# Shaping a minibinder for a ubiquitin-conjugating enzyme

The target is ubiquitin-conjugating enzyme E2 from Chloropicon.

Target sequence: MANIPRSFRLLEELERAEKGQVDGTISYGLDQEDDVNLVHWVASIMDRNGDLHSLKLECSPEYPNKPPKVYFTPRIDNKHVLPDGQVNTNFWMIKDWNSSYSIEKLLKAIRDNIILGRRM

Starting minibinder, 71 residues: SLAERAEAMERSLIKQSEEYDSLAEKLAELRAEAAGGNGEIEREAAELDAKLLVMKKQLMEDYREYIEVIQ

Predicted structure:
Amino acid sequence: MANIPRSFRLLEELERAEKGQVDGTISYGLDQEDDVNLVHWVASIMDRNGDLHSLKLECSPEYPNKPPKVYFTPRIDNKHVLPDGQVNTNFWMIKDWNSSYSIEKLLKAIRDNIILGRRM
Amino acid sequence: SLAERAEAMERSLIKQSEEYDSLAEKLAELRAEAAGGNGEIEREAAELDAKLLVMKKQLMEDYREYIEVIQ
Repeated sequence: MANIPRSFRLLEELERAEKGQVDGTISYGLDQEDDVNLVHWVASIMDRNGDLHSLKLECSPEYPNKPPKVYFTPRIDNKHVLPDGQVNTNFWMIKDWNSSYSIEKLLKAIRDNIILGRRM
Repeated sequence: SLAERAEAMERSLIKQSEEYDSLAEKLAELRAEAAGGNGEIEREAAELDAKLLVMKKQLMEDYREYIEVIQ
């Protein structure tokens, strides 16, 4: 139950991404530098073949109390990905979202369960 | 001393971020109101947008410094 302001949280996440403190198979940042509302984010996840999969995320005003919406752009064929490219909201980390989670943590879960397809 | 400096920097960033969030919410309200075609409200929104861009840039620079202190 941190009373950390939304922008403080999102700018911390942005700085962490820019400093390369994220896993080397994942990158993310703001879609546009002039997005003062910090809503539109882009990300890339590397698969086993070294190919990059592009994603877009939307962080609502309620982030981090609510999860981002996540889209593969372009769409990939996976049981967790809806026809419009959106990662299904019944995906476990989105369904059971915790305000202490982050964009990085969500992207790692997507990498492990959707991109890499690990059976855990 | 470093801990005291880091704590002071964190408090300053939180305070600036609270102001940022409040102004960003105000900008969203102004833009919704401006959809009715009021030129004065559109000008006010543009000025606030520009202010927020400057604040964001400053916050990112201050954040970078803060992270270097706490590492």

Every structure and outcome described here is a computational prediction, judged at the binding interface, and none has been measured.

## The binder's two helices

What happens when the starting design takes on D21E/A24Q/R31S/Y63W, three mutations in helix 1 and one in helix 2? Predicted affinity is far lower, and the starting design remains the parent, the best design so far and the one on which the next candidate is built. In the parent, binder D21 hydrogen-bonds to target R6 and S7, while binder Y63 rests against target F8 and E12 and hydrogen-bonds to the latter. Binder A24 and R31 only graze target N37. The candidate cannot be placed reliably on the target, and with four simultaneous changes, no single one can take the blame.

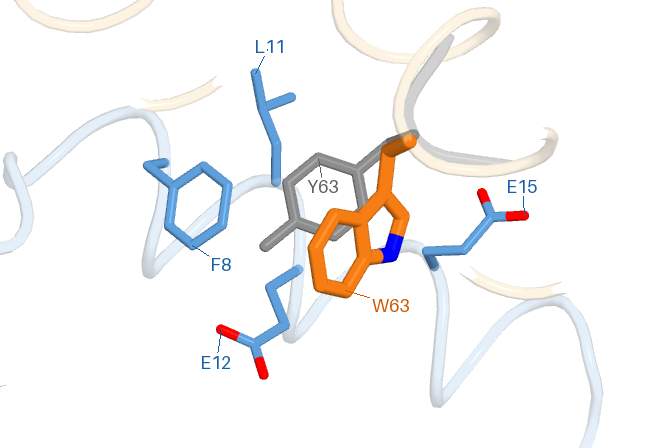
Y63W is shown with the old side chain in gray, the new one in orange, and target F8, L11, E12 and E15 in blue. Here and below, any dashes link polar atoms that lie close in one sampled model; only those that persist from model to model count as bonds in the text.

How does D21Q, in helix 1, fare on its own? This candidate is a much poorer predicted binder and is set aside. The parent's aspartate hydrogen-bonds to the backbone of target R6 and S7, and to the S7 side chain. These residues begin a target helix, where exposed backbone NH groups generally welcome a negative charge. Glutamine is neutral and longer, so it plausibly misses that fit, although no dependable model of the complex is available to show how.

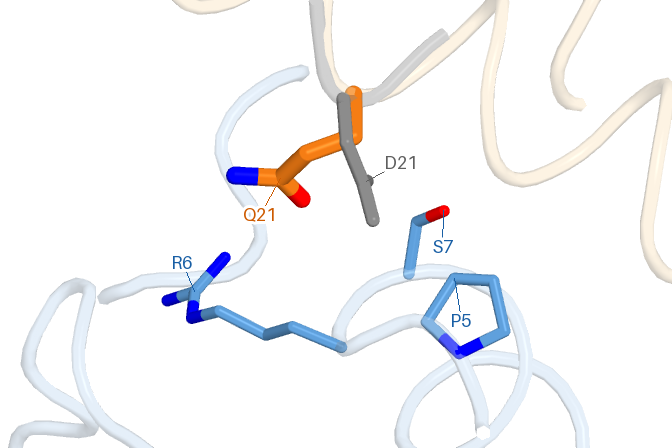
D21Q is shown beside target P5, R6 and S7.

What does K56F do in helix 2? The modelled interaction gets stronger, and this candidate becomes the parent. The lysine touched target L38 and hydrogen-bonded to the backbone of target E33. Phenylalanine gives up that bond and lies against both L11 and L38 of the target, suggesting that these leucines prefer a nonpolar ring to a charged chain. The gain comes even though binder M60 loses contact with target L14 and binder Y63 loses its hydrogen bond to target E12.

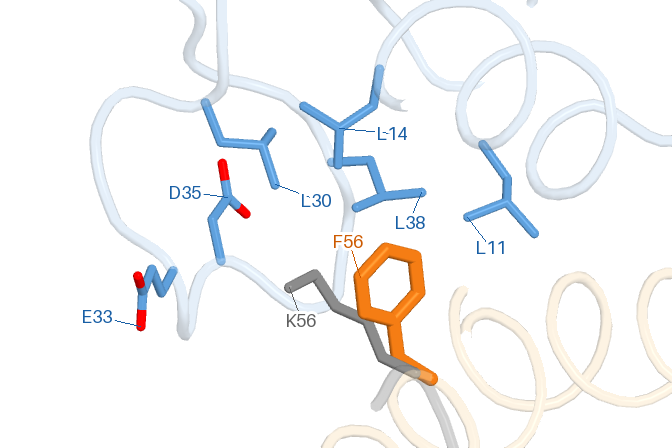
K56F is shown among target L11, L14, E33 and L38.

## Around the target's P5, F8 and L11

Does E18A in binder helix 1 make a difference? It is strongly disfavored by the calculation, so the glutamate stays. Binder E18 leans on target P5, which alanine can scarcely reach. Although glutamate is charged at its tip, its methylene groups can cover part of a proline ring. Losing that cover is a likely contributor, though it may not explain the whole of so large a drop.

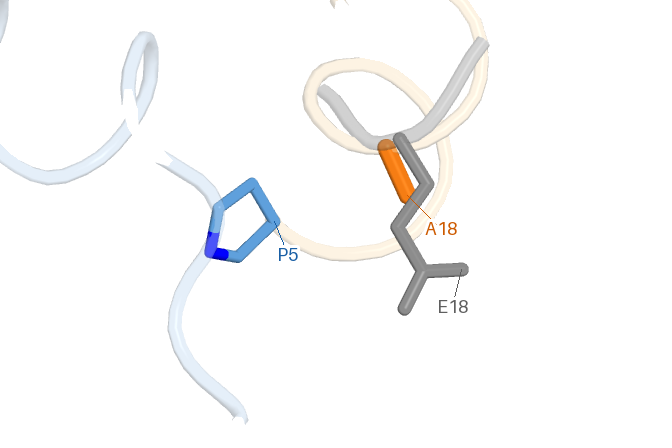
E18A is shown next to target P5.

And what of I14V, one turn earlier on the same helix? Predicted affinity is essentially unchanged, and the parent is retained. Valine is one carbon smaller than isoleucine, yet it meets target P5 and F8 just as isoleucine does. Either branched, nonpolar side chain appears able to serve this patch.

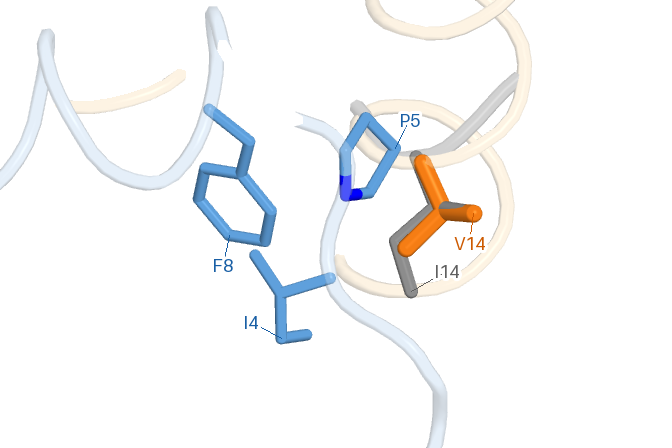
I14V is shown with target I4, P5 and F8.

What follows when D21Y puts an aromatic ring in helix 1? The candidate is expected to be a far weaker binder and is dropped. Its position on the target is too uncertain for new contacts to be read. Tyrosine is bulky and uncharged, and probably cannot reproduce the aspartate's hydrogen bonds to target R6 and S7. Together with the glutamine result, this points to a need for a short acidic side chain. The glutamate candidate agrees, though it carried other mutations too.

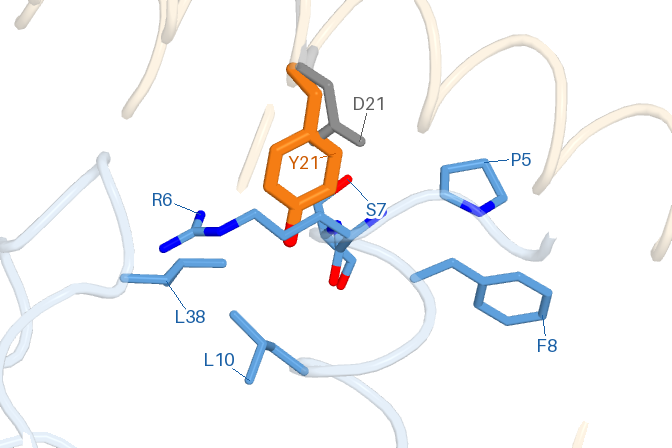
D21Y is laid onto the parent's pose, with target P5, R6, S7, F8, L10 and L38 drawn.

How does helix 2 respond to F56Q? Predicted affinity is lower, so phenylalanine is kept. Glutamine still reaches target L11 but lets go of target L38, and a new contact between binder M60 and target E15 does not make up the difference. Like lysine, glutamine is flexible and has a polar end, which seems a poorer match for these leucines than a broad hydrophobic ring.

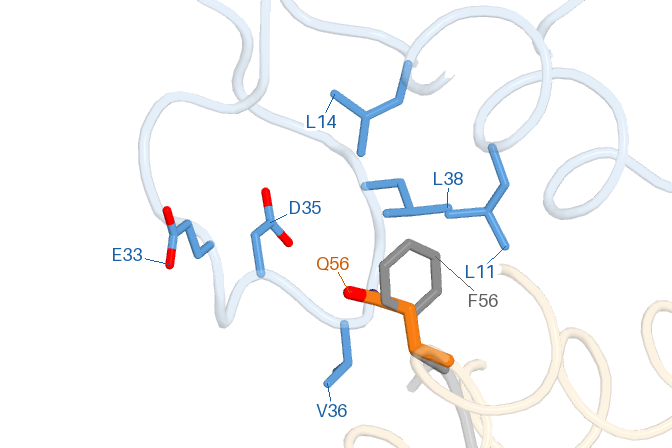
F56Q is shown among target L11, L14, V36 and L38.

Does the change of branching in L13I, in helix 1, matter? The calculation has no real preference, and the parent keeps leucine. Both isomers present a nonpolar surface to the ring of target F8. Binder M60 also regains its contact with target L14, a reminder that an added contact need not bring a detectable benefit.

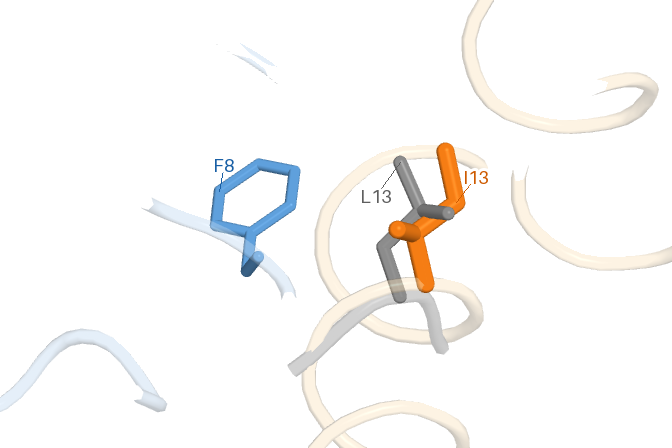
L13I is shown beside target F8.

## The binder's loop and the rim of the interface

What comes of G37N, in the loop joining the binder's helices? The modelled interaction is about as strong as before, and the mutation is not carried forward. Neither glycine nor asparagine makes lasting contact with the target from here. Elsewhere, binder F56 picks up target L14, with no evident effect on the outcome.

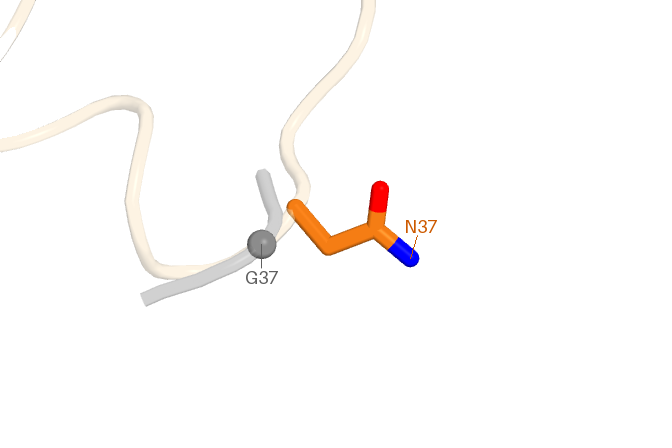
G37N is shown in the binder, with no target residue close enough to be drawn.

Where does A24V, in helix 1, leave the design? It makes a better predicted binder, which takes over as the parent and carries K56F with it. Alanine only brushed target N37, whereas valine settles against it. The extra methyl groups probably fill a small gap at the rim. Even a polar residue such as asparagine offers a surface that a compact nonpolar side chain can cover.

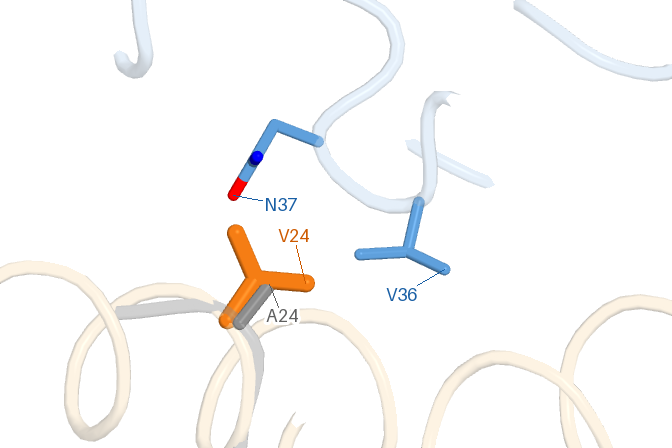
A24V is shown with target V36 and N37.

What is the effect of I67V, near the end of helix 2? Predicted affinity holds roughly level, and isoleucine stays. Both side chains make only glancing contact with target K19, so the carbon that is removed probably contributed little to the interface.

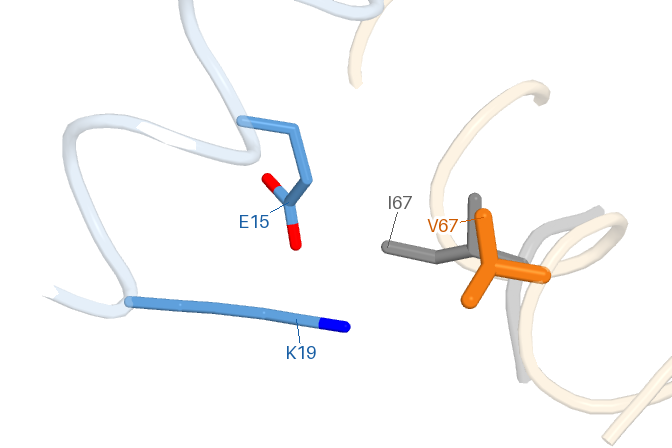
I67V is shown near target E15 and K19.

## The target's N-terminus and its D34 to V36 loop

How does the parent respond to E10F/I14V/E19H/D49H, with the first three mutations in helix 1 and the fourth in helix 2? The candidate is expected to be a stronger binder, and all four pass into the new parent. Binder E10 had no persistent partner on the target, but F10 lies against target I4 and F8. Binder D49 hardly reached target V36, whereas H49 rests on it and hydrogen-bonds to the backbone of target D34. Binder V14 keeps target P5 and F8 but lacks the contact with target I4 that isoleucine made in the outgoing parent. Binder position 19 has no steady contact either way, and binder F56 gains target L14.

The binder's F10 and H49 are the likeliest contributors. One extends the nonpolar cover of the target's N-terminal region, and the other removes a negative charge beside an acidic loop. Neither is tested alone, so the credit cannot be divided.

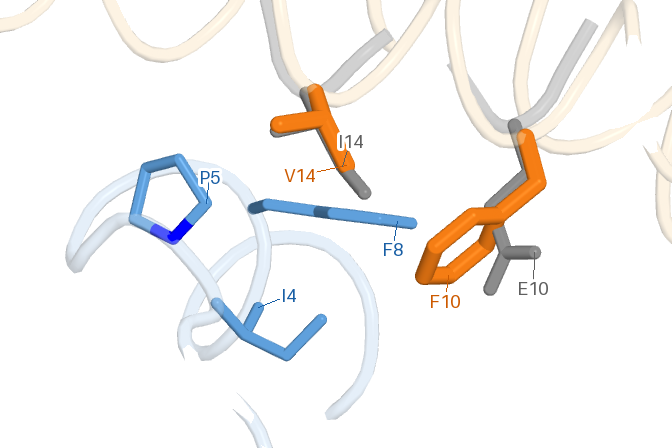
I14V and E10F are shown with target I4, P5 and F8.

What about L13I/H49K/L52I/L53P, with one mutation in helix 1 and three in helix 2? The modelled interaction gets much weaker, and none of them is kept. Binder I13 still meets target F8, and binder I52 still meets target V36. However, lysine at binder position 49 loses the histidine's hold on target D34 and V36, and proline at 53 only skims V36, where leucine covered both. The binder's F10, V24 and F56 also lose target I4, N37 and L14 respectively, although F56 gains target V36. Proline lacks the backbone NH that a helix needs, so a distorted helix 2 is a reasonable suspect, but this candidate does not isolate it.

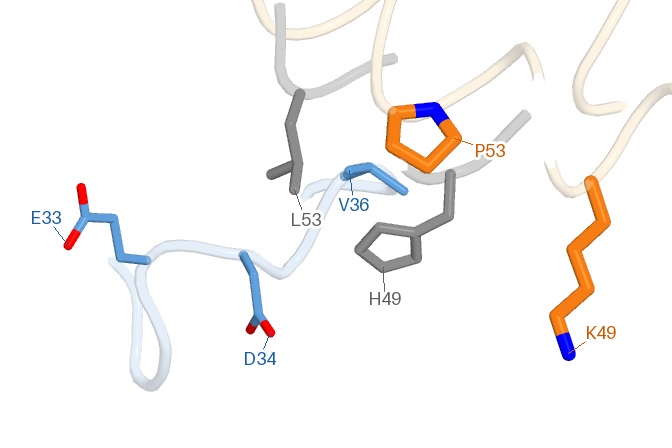
L53P and H49K are shown beside target E33, D34 and V36.

## Across the binding face, from target F8 to L38

Does exchanging one positive side chain for another, with R31K late in helix 1, change anything? The candidate is neither a better nor a poorer predicted binder, and arginine remains. Arginine was only just in touch with target N37, and lysine has no consistent contact, so there was apparently little to lose.

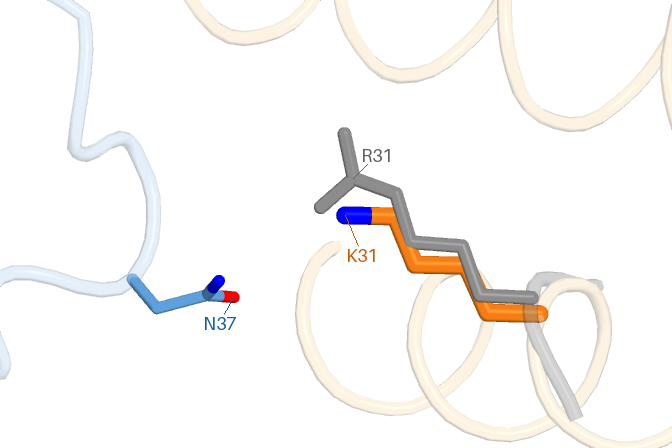
R31K is shown near target N37.

What does the calculation make of L13K in helix 1? It disfavors the mutation heavily, and the parent stands. Lysine still lies against target F8, so that contact alone does not explain the result. Farther away, binder H49 loses its hydrogen bond to the backbone of target D34, and binder F56 loses target L14. Since isoleucine is tolerated here, a plausible reading is that a charge beside the aromatic ring is costly and unsettles the wider fit.

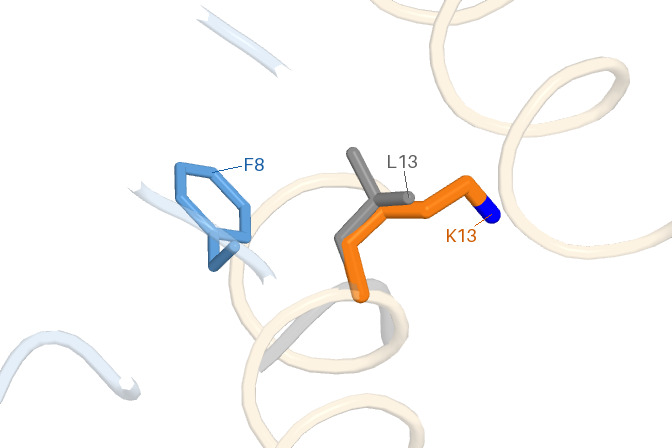
L13K is shown next to target F8.

What happens if F56K returns the original lysine to helix 2 in this parent? Predicted affinity falls, and phenylalanine is retained. The ring spanned target L11, L14 and L38, while lysine keeps only L11 and restores the hydrogen bond to the backbone of target E33. Elsewhere, binder D21 loses its bond to the backbone of target S7, and binder Y63 loses target E15. Binder R64 loses its salt bridge with target E18 and comes against target K19. Phenylalanine thus outperforms lysine in two backgrounds, supporting the inference that covering the leucines is worth more than the backbone bond.

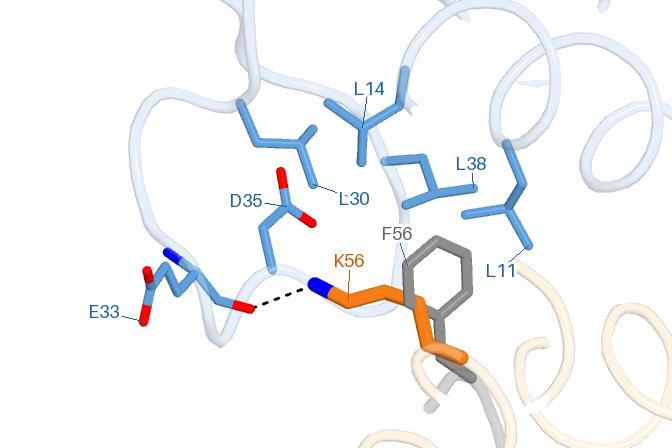
F56K is shown with target L11, L14, E33 and L38.

How does L27I, in helix 1, compare with the parent? It is expected to bind about equally well and is not adopted. Leucine lightly brushes target V36 and N37, and isoleucine brushes only N37. The position seems too peripheral for this change of shape to register.

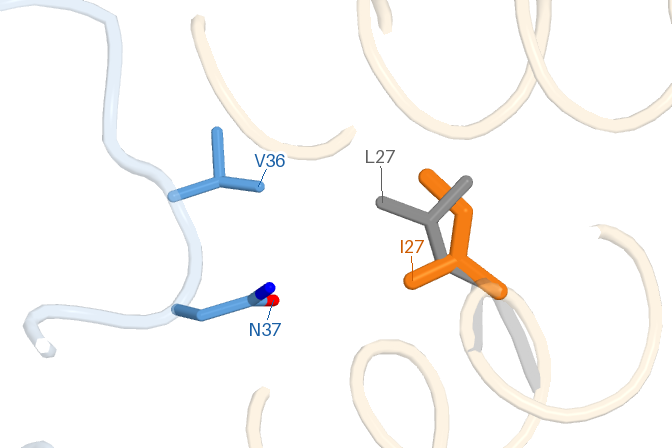
L27I is shown near target V36 and N37.

What does L13I do alone, now that binder F10 sits a turn away in helix 1? The modelled interaction again stays much the same, and leucine is kept. Isoleucine preserves the contact with target F8. Set beside the lysine result, this suggests that nonpolar character matters more here than the position of the branch.

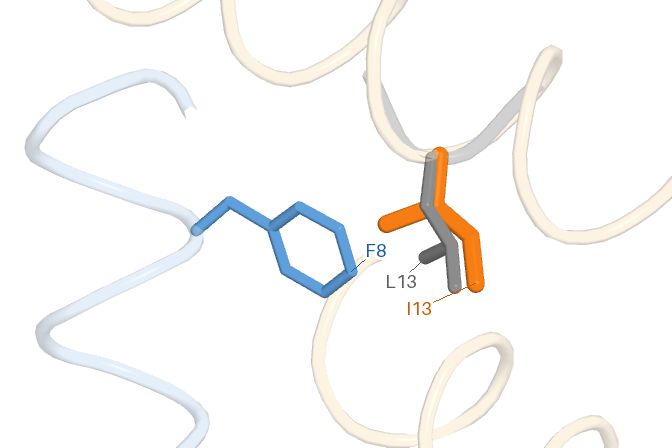
L13I is shown with target F8.

And where does V14I, restoring the original residue in helix 1, lead? Predicted affinity hardly moves, so valine stays. Both residues contact target P5 and F8, and binder F10 loses target I4 at no clear cost. This matches the earlier comparison at position 14 and implies that I14V contributed little to the gain made by E10F/I14V/E19H/D49H.

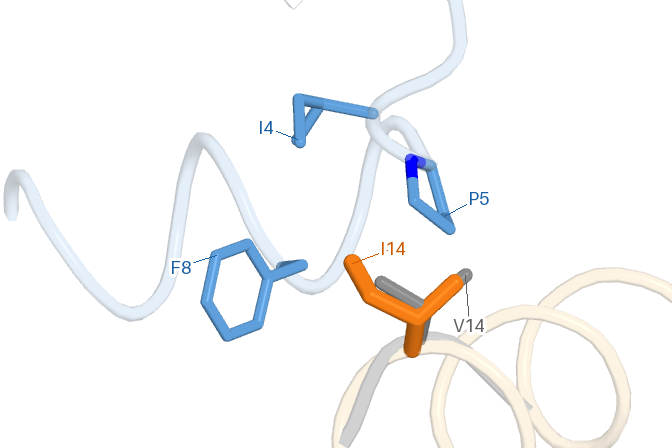
V14I is shown beside target I4, P5 and F8.

## The interface as a whole

The best design overall carries E10F/I14V/E19H/A24V/D49H/K56F. It is a far better predicted binder than the starting design, and its interface is modelled with confidence.

Final sequence: SLAERAEAMFRSLVKQSEHYDSLVEKLAELRAEAAGGNGEIEREAAELHAKLLVMFKQLMEDYREYIEVIQ

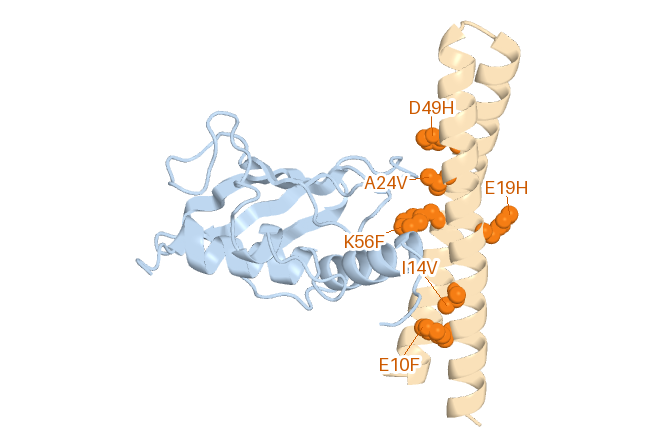
The whole final complex is shown with the target in pale blue, the binder in pale orange, and side chains that differ from the start as orange spheres.

So what does this target want from a binder? The predictions favor nonpolar cover for its N-terminal helix and the residues nearby. Target F8 is surrounded by binder F10, L13, V14, S17 and Y63, with leucine or isoleucine serving at position 13 and valine or isoleucine at 14. Target L11, L14 and L38 are better served by phenylalanine at binder position 56 than by lysine or glutamine.

Alongside that cover, the predictions favor aspartate at binder position 21 to bond with target R6 and S7, the reach of glutamate at 18 to meet target P5, and valine over alanine at 24 against target N37. Binder Y20, H49, L52 and L53 engage the target's loop around D34 and V36. Binder L59 and M60 add to the cover of the target's leucines, and binder R64 forms salt bridges with target E15 and E18. The separate worth of these loop and helix contacts, like that of F10, is untested.

The calculations argue against replacing binder D21, trimming binder E18 to alanine, or putting lysine at 13, and probably against proline within helix 2. The small changes tried at binder positions 27, 31, 37 and 67 leave predicted affinity about where it was.